# Editing a nanobody against the ferric uptake regulation protein

The target is the ferric uptake regulation protein from Aeromonadales.

Target sequence: MLQRRNSKQRNVIREYLCGRIDHPTAEKLYKEIRLEHPKMSLGTVYRNLMFLTDIGEIQALDVGDGITHFDPNPMPHAHFYCKKCKRVFDVFMDDYEKIQNIFANNVQGKVESCAVSLTGSCKECSENN

Starting nanobody, numbered sequentially along the chain: QVQLQESGGGLVQAGGSLRLSCAASGQTSSIQIMGWFRQAPGKEREFVALIYLGNGYTYYADSVQGRFTISRDNAETTVYLQMNSLKPEDTAVYYCAAVTPSGGKGRGGFDYWGQGTQVTVSS

Here is the predicted structure of the unmutated complex.
């Protein structure tokens, strides 16, 4: 049931994350937020991002660069990491749930989560070089 | 190079309904998110609703959750805001906004904005 929307600091984090498509790290958000909110610590930013992840409002991503990225879109979908420009892109497809089920059907055990990350060079980086 | 044009604003009595439209033009294939914001007199502009064009995910401000619905026309880059059970506190100028790959950074990420349409809810 609980949507914890009463924290002023959490609402600031929601504001800076809402509408993002760059999949920022906690450090990137912190650097942006502290310009207008100098009392905001990196620890506070990270803890609130993890809280929002735990309640399913956003998702945390591992895209293969060893750093956690955050996506304000919590619906399951794939991601693409460009090794050249280091950007993370959403990959949307209608049948994503079916792909997850195919993997789950081939596992001896109970699958609790599935994440798909792709790595390569984006169109812009491939065309300009 | 995205232009956004809102329409559908007007005067409505409390408890009534109104539907706003936002038509996008220009390089609309680059738009990844469309949304609505509003600004009441003497107040800061506030978020209302958004929709991800890639997978249809919608997100709403608490103050409008359950009363407002954002949707899109699959054939065109047009989004709608259906506003039901309207209250006097919903009175504001409503702005359409969009996120493209050149935006989506910093606070909120919306890099294109419409001119706004007035919604007035009388008691």

All structures and binding effects here are computed rather than measured, so they may be mistaken.

## Design 1: Y57I

The binder's Tyr57, in CDR2, lies against a target loop formed by Asn73, Pro74 and Met75. Y57I replaces its ring with a branched aliphatic side chain.

Predicted binding is far weaker than for the parent, here the starting design, and the edit is dropped. No reliable pose emerges, so there are no new contacts to inspect. Isoleucine is hydrophobic, but it probably lacks the reach and flat face needed to cover this stretch of loop.

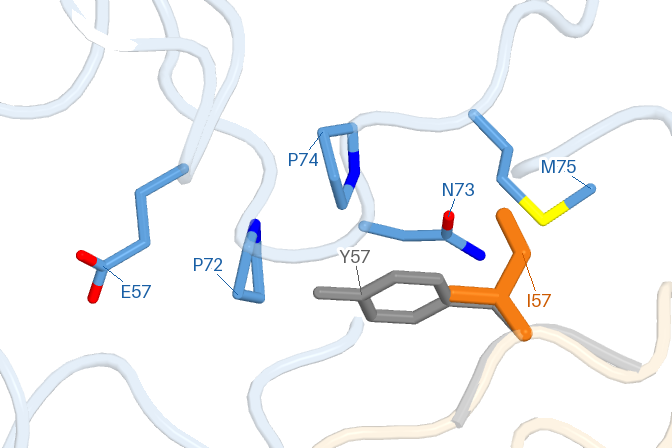
Y57I overlaid on the parent's pose near target Asn73, Pro74 and Met75, with the old side chain gray, the new one orange and target residues blue. Only one of the repeated predictions is pictured each time, with dashes for its possible hydrogen bonds; some don't hold up in repeat predictions, and the text doesn't count them.

## Design 2: Q32Y/Y52T

Gln32 in CDR1 only grazes the target's Ile21. Tyr52 in CDR2 hydrogen bonds to the backbone of target Arg20 and rests against Asn73. This design enlarges the first residue and shrinks the second.

The pair underperforms badly in silico, and the complex cannot be placed with confidence. Threonine keeps a hydroxyl but is probably too short to put it where tyrosine does. With both edits made together, though, this design cannot tell us which is responsible.

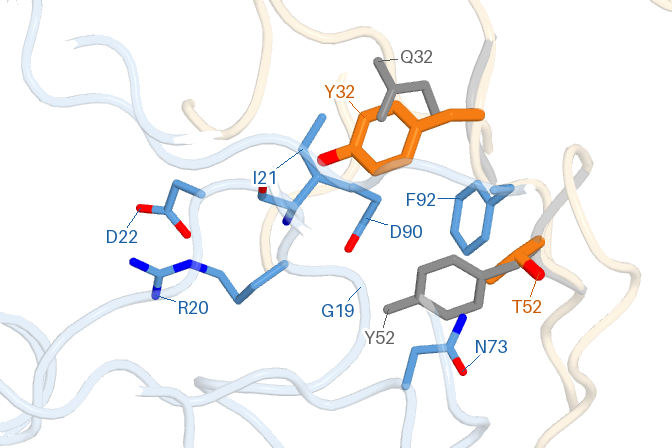
Q32Y/Y52T overlaid on the parent's pose, with target Arg20, Ile21, Asn73 and Phe92 among the residues drawn.

## Design 3: Y52K

Y52K puts a long, flexible, positively charged side chain in place of the tyrosine that spans target Arg20 and Asn73.

This design is expected to be a much weaker binder than the parent, and it has no dependable pose. Lysine has length and can donate hydrogen bonds, so those properties seem insufficient here. The missing ring is a likely explanation.

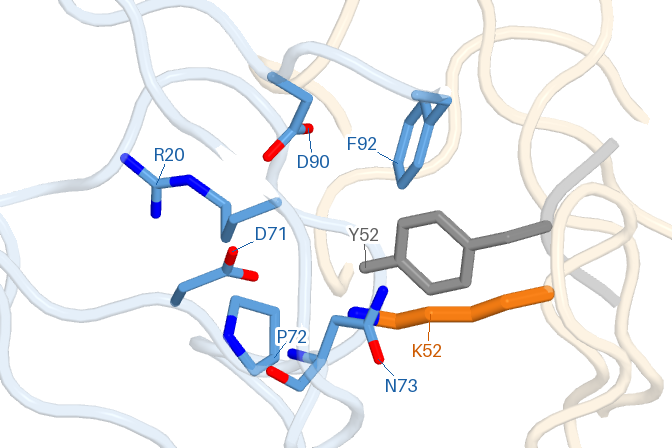
Y52K among target Arg20, Pro72, Asn73, Asp90 and Phe92.

## Design 4: Y52D/G106R

Tyr52, with its contacts to target Arg20 and Asn73, now becomes aspartate. Gly106 in CDR3, whose backbone hydrogen bonds to the same Arg20, becomes arginine.

Predicted affinity is much lower, with no trustworthy arrangement of the two chains. Aspartate gives up the packing surface at 52, while arginine could restrict the CDR3 backbone and bring positive charge toward Arg20. Either might contribute, and the pair does not separate them.

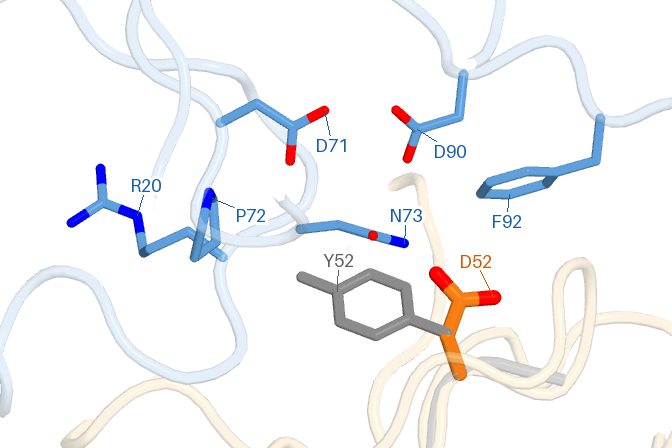
The Y52D edit overlaid on the parent's pose near target Arg20, Asn73 and Phe92.

## Design 5: V99T

Val99 in CDR3 makes a hydrophobic contact with the target's Ile21. V99T keeps nearly the same shape but exchanges a methyl group for a hydroxyl.

By the score, the result is far inferior to the parent, and its pose is uncertain. Since size hardly changes, polarity is the likely cause. A hydroxyl pressed against isoleucine gives up water without gaining a hydrogen-bond partner.

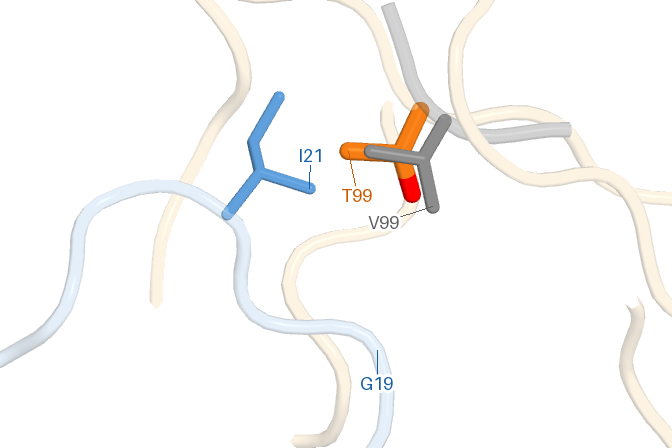
V99T beside target Gly19 and Ile21.

## Design 6: Y52Q/K105Y

Glutamine replaces Tyr52 between target Arg20 and Asn73. In CDR3, tyrosine replaces Lys105, which only brushes target Arg20 and Asp22.

Predicted binding is far weaker, and no convincing complex forms in the model. The result fits a need for a ring at 52 that an amide cannot meet, but K105Y may share the responsibility.

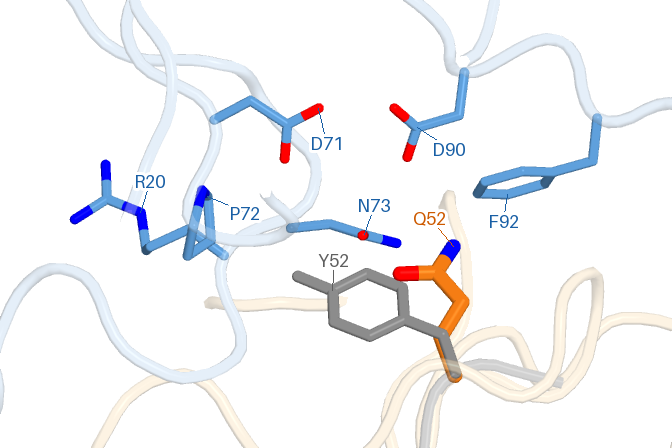
The Y52Q edit overlaid on the parent's pose near target Arg20, Pro72 and Asn73.

## Design 7: S102G

Ser102 sits in CDR3 and has no persistent contact with the target. S102G removes its side chain.

Predicted affinity is essentially unchanged, so the parent stays. Gly102 makes no lasting contact either. Apparently neither the hydroxyl nor the added backbone freedom matters much at this point in the loop.

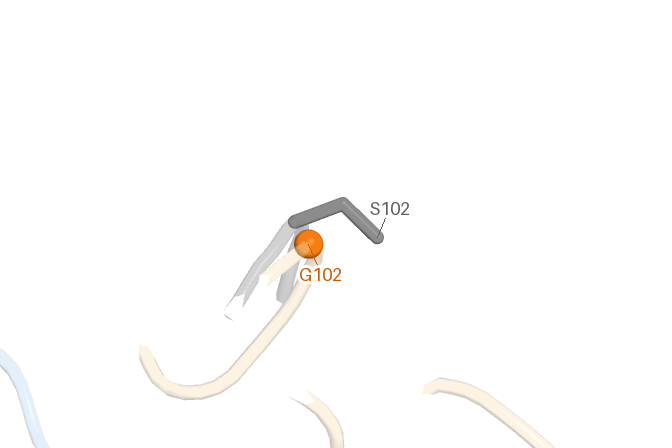
S102G, with no target residue near enough to be drawn.

## Design 8: Y59F

Tyr59 in CDR2 hydrogen bonds to the target's Glu57. Y59F removes the hydroxyl and leaves the ring.

The design underperforms the parent in silico and is set aside. Phe59 still touches Glu57 but cannot hydrogen bond to it. Elsewhere, Tyr52 loses its bond to the target's Arg20 backbone, Gly104 its backbone bond with Ile21, and Arg107 its salt bridge with Glu15. The hydroxyl may therefore help seat the whole binder, as well as satisfying a nearby carboxylate.

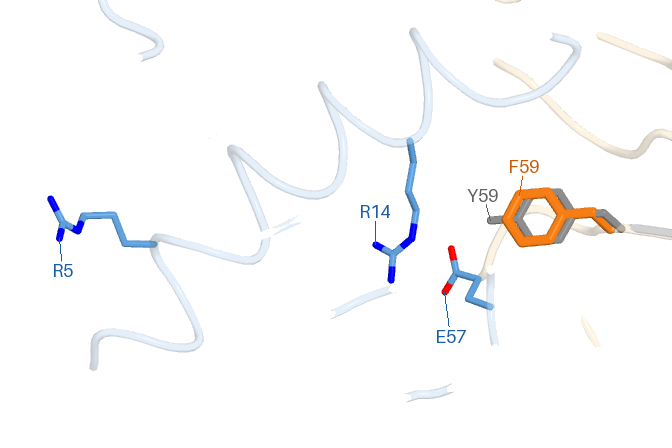
Y59F with target Arg5, Arg14 and Glu57.

## Design 9: Q32Y

Here Q32Y is made alone, placing an aromatic ring where the binder's glutamine just reaches target Ile21.

The variant is expected to be a far weaker binder, and it yields no reliable pose. This edit could thus have been enough to account for design 2. Glutamine's faint contact does not explain so large an effect, though tyrosine might crowd the interface or reshape CDR1.

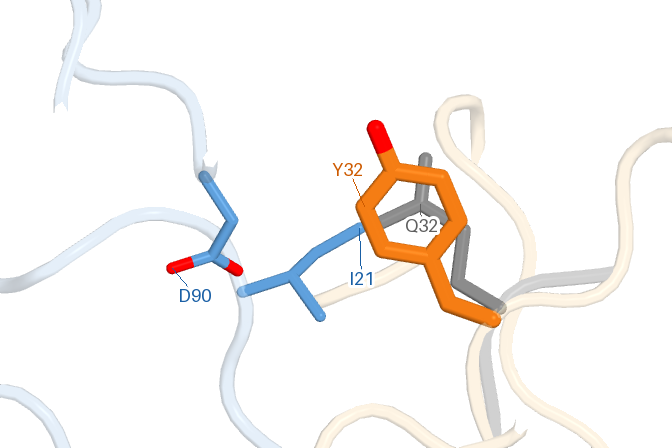
Q32Y near target Ile21 and Asp90.

## Design 10: G104D

The backbone of Gly104, in CDR3, hydrogen bonds to target Arg20 and to the backbone of Ile21. G104D adds a short acidic side chain.

The design performs about as well as the parent in silico and is not adopted. Asp104 has no stable contact with the target, not even a salt bridge to Arg20, and Gly106 also loses its bond to that arginine. These backbone bonds look dispensable, perhaps because this glycine-rich stretch can rearrange at little cost.

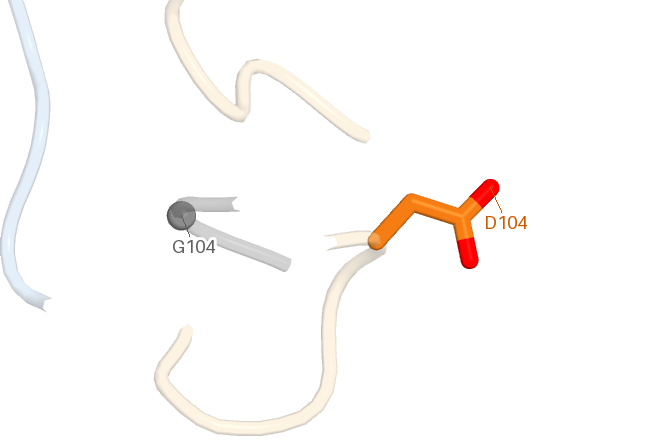
G104D, with the parent overlaid on the new pose and no target residue close enough to show.

## Design 11: I33R

Ile33 in CDR1 sits against the target's Gly19 and Ile21. I33R substitutes a longer, charged side chain.

Predicted affinity falls far below the parent's, and the binder's position becomes uncertain. Gly19 and Ile21 offer a close, largely nonpolar surface, which probably has neither room nor a countercharge for arginine. This echoes V99T, which also brought a polar group to Ile21.

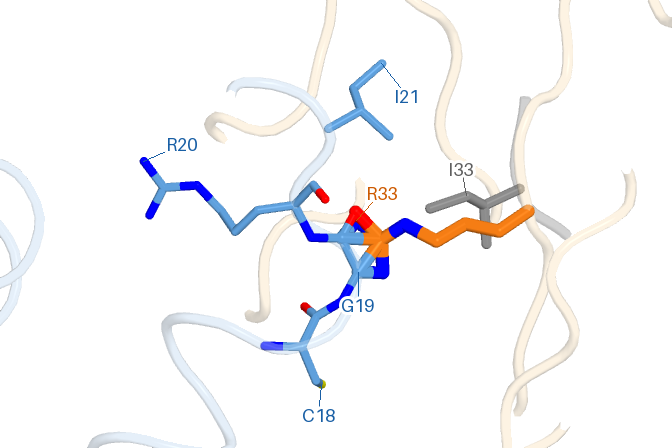
I33R facing target Cys18, Gly19, Arg20 and Ile21.

## Design 12: Y52D

Y52D is now made without G106R, so the only change is to the tyrosine that contacts target Arg20 and Asn73.

It is far inferior to the parent by the score. The binder adopts a different pose, in which Asp52 touches the target's Phe92 instead. Aspartate at 52 is sufficient for a large predicted loss, probably because a small charged group cannot fill the ring's place. The effect of G106R remains unknown.

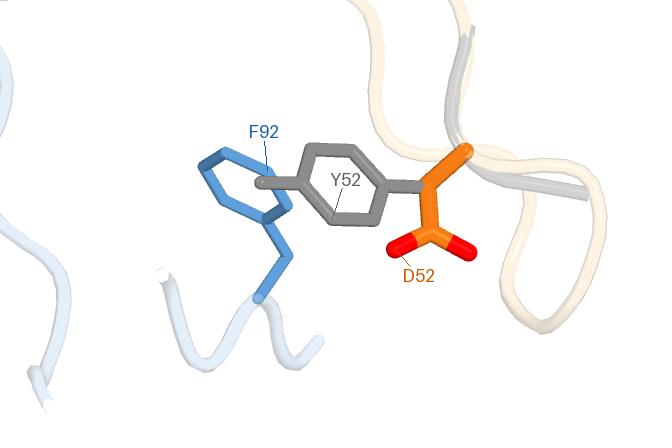
Y52D near target Phe92, with the parent overlaid on the new pose.

## Design 13: Y52W

Y52W exchanges the phenol of Tyr52 for a larger indole, removing the hydroxyl from a residue that bonds to the target's Arg20 backbone and leans on Asn73.

Predicted binding is stronger, and this design becomes the parent. Trp52 contacts target Ile21, Pro72, Asn73 and Phe92. The binder's Leu50 now reaches Cys18 and its Pro101 reaches Ile21, while the backbone bonds from Gly104 to Ile21 and from Gly106 to Arg20 disappear.

The bond from position 52 to Arg20 is gone too, so it is evidently not essential. A broad aromatic surface seems to matter more, which would also account for the poor showing of the nonaromatic replacements.

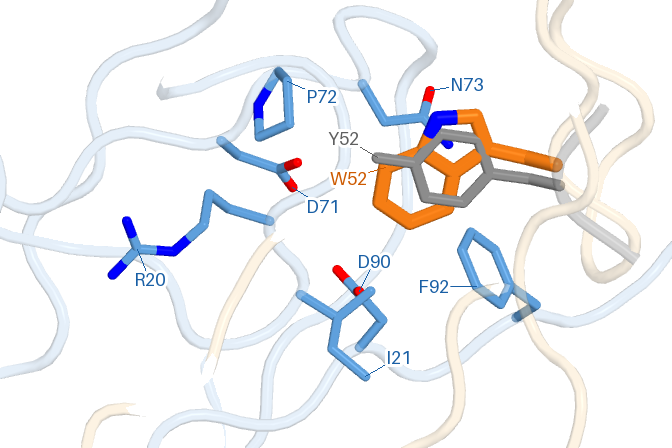
Y52W surrounded by target Arg20, Ile21, Pro72, Asn73 and Phe92.

## Design 14: G108N

In the new parent, Gly108 of CDR3 makes only a glancing contact with target Arg20. G108N gives it a small amide side chain.

There is no appreciable change in predicted affinity, and the parent keeps its glycine. Asn108 forms a backbone-to-backbone hydrogen bond with target Gly19. As with G104D, a change in this loop's backbone bonds has little net effect, possibly because such bonds merely replace ones made with water.

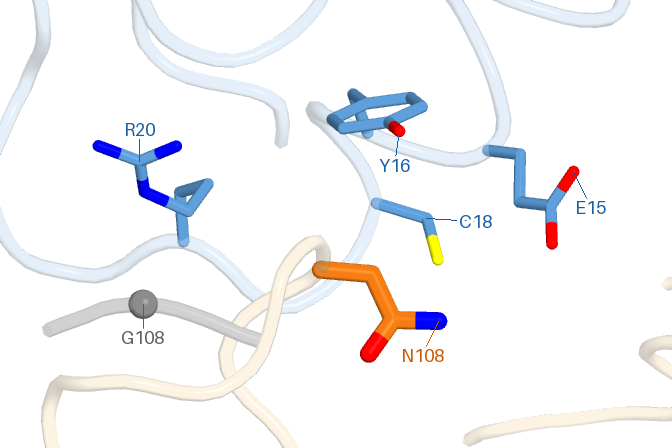
G108N near target Glu15, Tyr16, Cys18 and Arg20, with the parent overlaid on the new pose.

## Design 15: W52T

W52T puts threonine in place of the tryptophan that covers target Ile21, Pro72, Asn73 and Phe92.

The design underperforms the parent by a wide margin in silico. The pose changes, and of those partners Thr52 retains only Phe92. The resemblance to Y52D suggests that a large ring at 52 helps set the binder's orientation, and that a short side chain cannot do so whether charged or neutral.

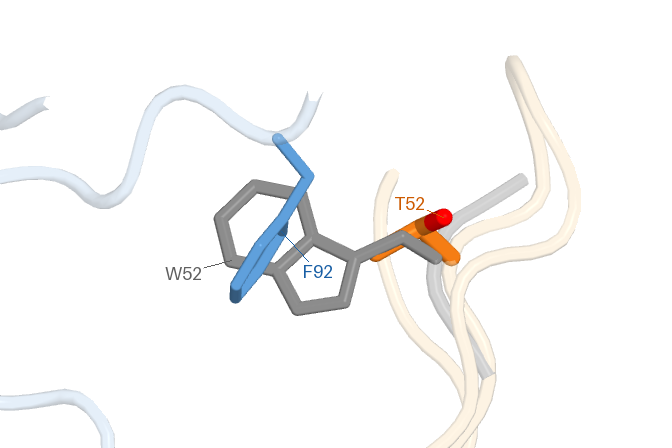
W52T near target Phe92, with the parent overlaid on the new pose.

## Design 16: L50M/G109A

Leu50 in CDR2 rests on the target's Cys18, and Gly109 in CDR3 lightly touches Gly19 and Arg20. L50M supplies a longer, unbranched side chain, and G109A adds a methyl group.

This design is expected to be a stronger binder than the parent, and both edits are kept. Met50 maintains the Cys18 contact, Ala109 settles against Gly19, and Gly104 recovers its backbone bond with Ile21. In exchange, Trp52 no longer contacts Ile21 or Phe92, and Val99 loses a contact with Gly19.

Methionine may mold better to the cysteine, and alanine may fill space over the glycine while stiffening CDR3. Neither edit is tested alone, so the gain belongs to the pair.

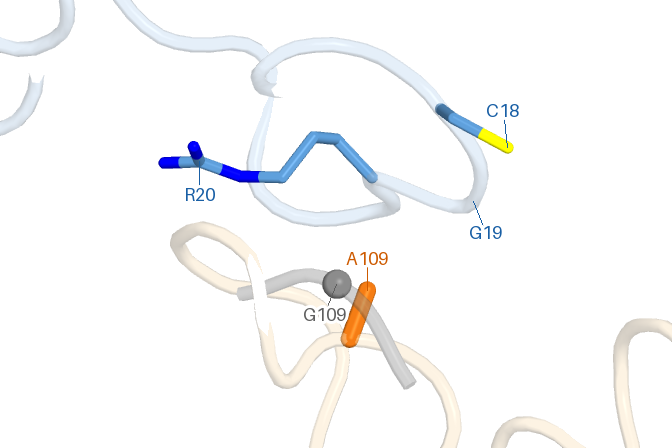
The G109A edit beside target Cys18, Gly19 and Arg20.

## The resulting nanobody

Design 16 is the best overall, carrying L50M/Y52W/G109A. Its predicted binding is far stronger than that of the starting design, and its interface is modelled with confidence.

Final sequence: QVQLQESGGGLVQAGGSLRLSCAASGQTSSIQIMGWFRQAPGKEREFVAMIWLGNGYTYYADSVQGRFTISRDNAETTVYLQMNSLKPEDTAVYYCAAVTPSGGKGRGAFDYWGQGTQVTVSS

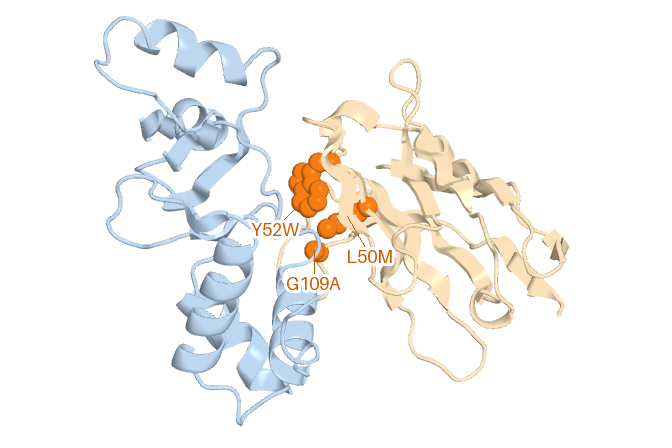
The whole final complex, with the target pale blue, the binder pale orange and the side chains that differ from the start as orange spheres.

## What this target wants

The predictions favor close, nonpolar cover over the target loop from Cys18 to Ile21. The binder's framework Phe47 and Met50 meet Cys18; Ile33, Ala109 and Phe110 meet Gly19; and Ile33 and Val99 meet Ile21. Positions 33 and 99 are best kept hydrophobic, and Met50 and Ala109 are supported as a pair.

On the target loop from Pro72 to Met75, the predictions favor aromatic rings: tryptophan over tyrosine at binder position 52, and tyrosine over isoleucine at 57. The binder's Asn55 adds a hydrogen bond to Asn73 and touches Met75 and Phe92, though it is never varied.

The target's acidic residues take polar partners. Binder position 59 benefits from the tyrosine hydroxyl that reaches Glu57. Arg107, also untested, forms salt bridges with Glu15 and Glu36 and lies against Tyr16, all in target helices.

The edits tried at binder positions 102, 104 and 108 make little predicted difference. The changes to avoid are a nonaromatic residue at 52, isoleucine at 57, charge or polarity facing Ile21 from 33 or 99, loss of the hydroxyl at 59, and tyrosine at 32.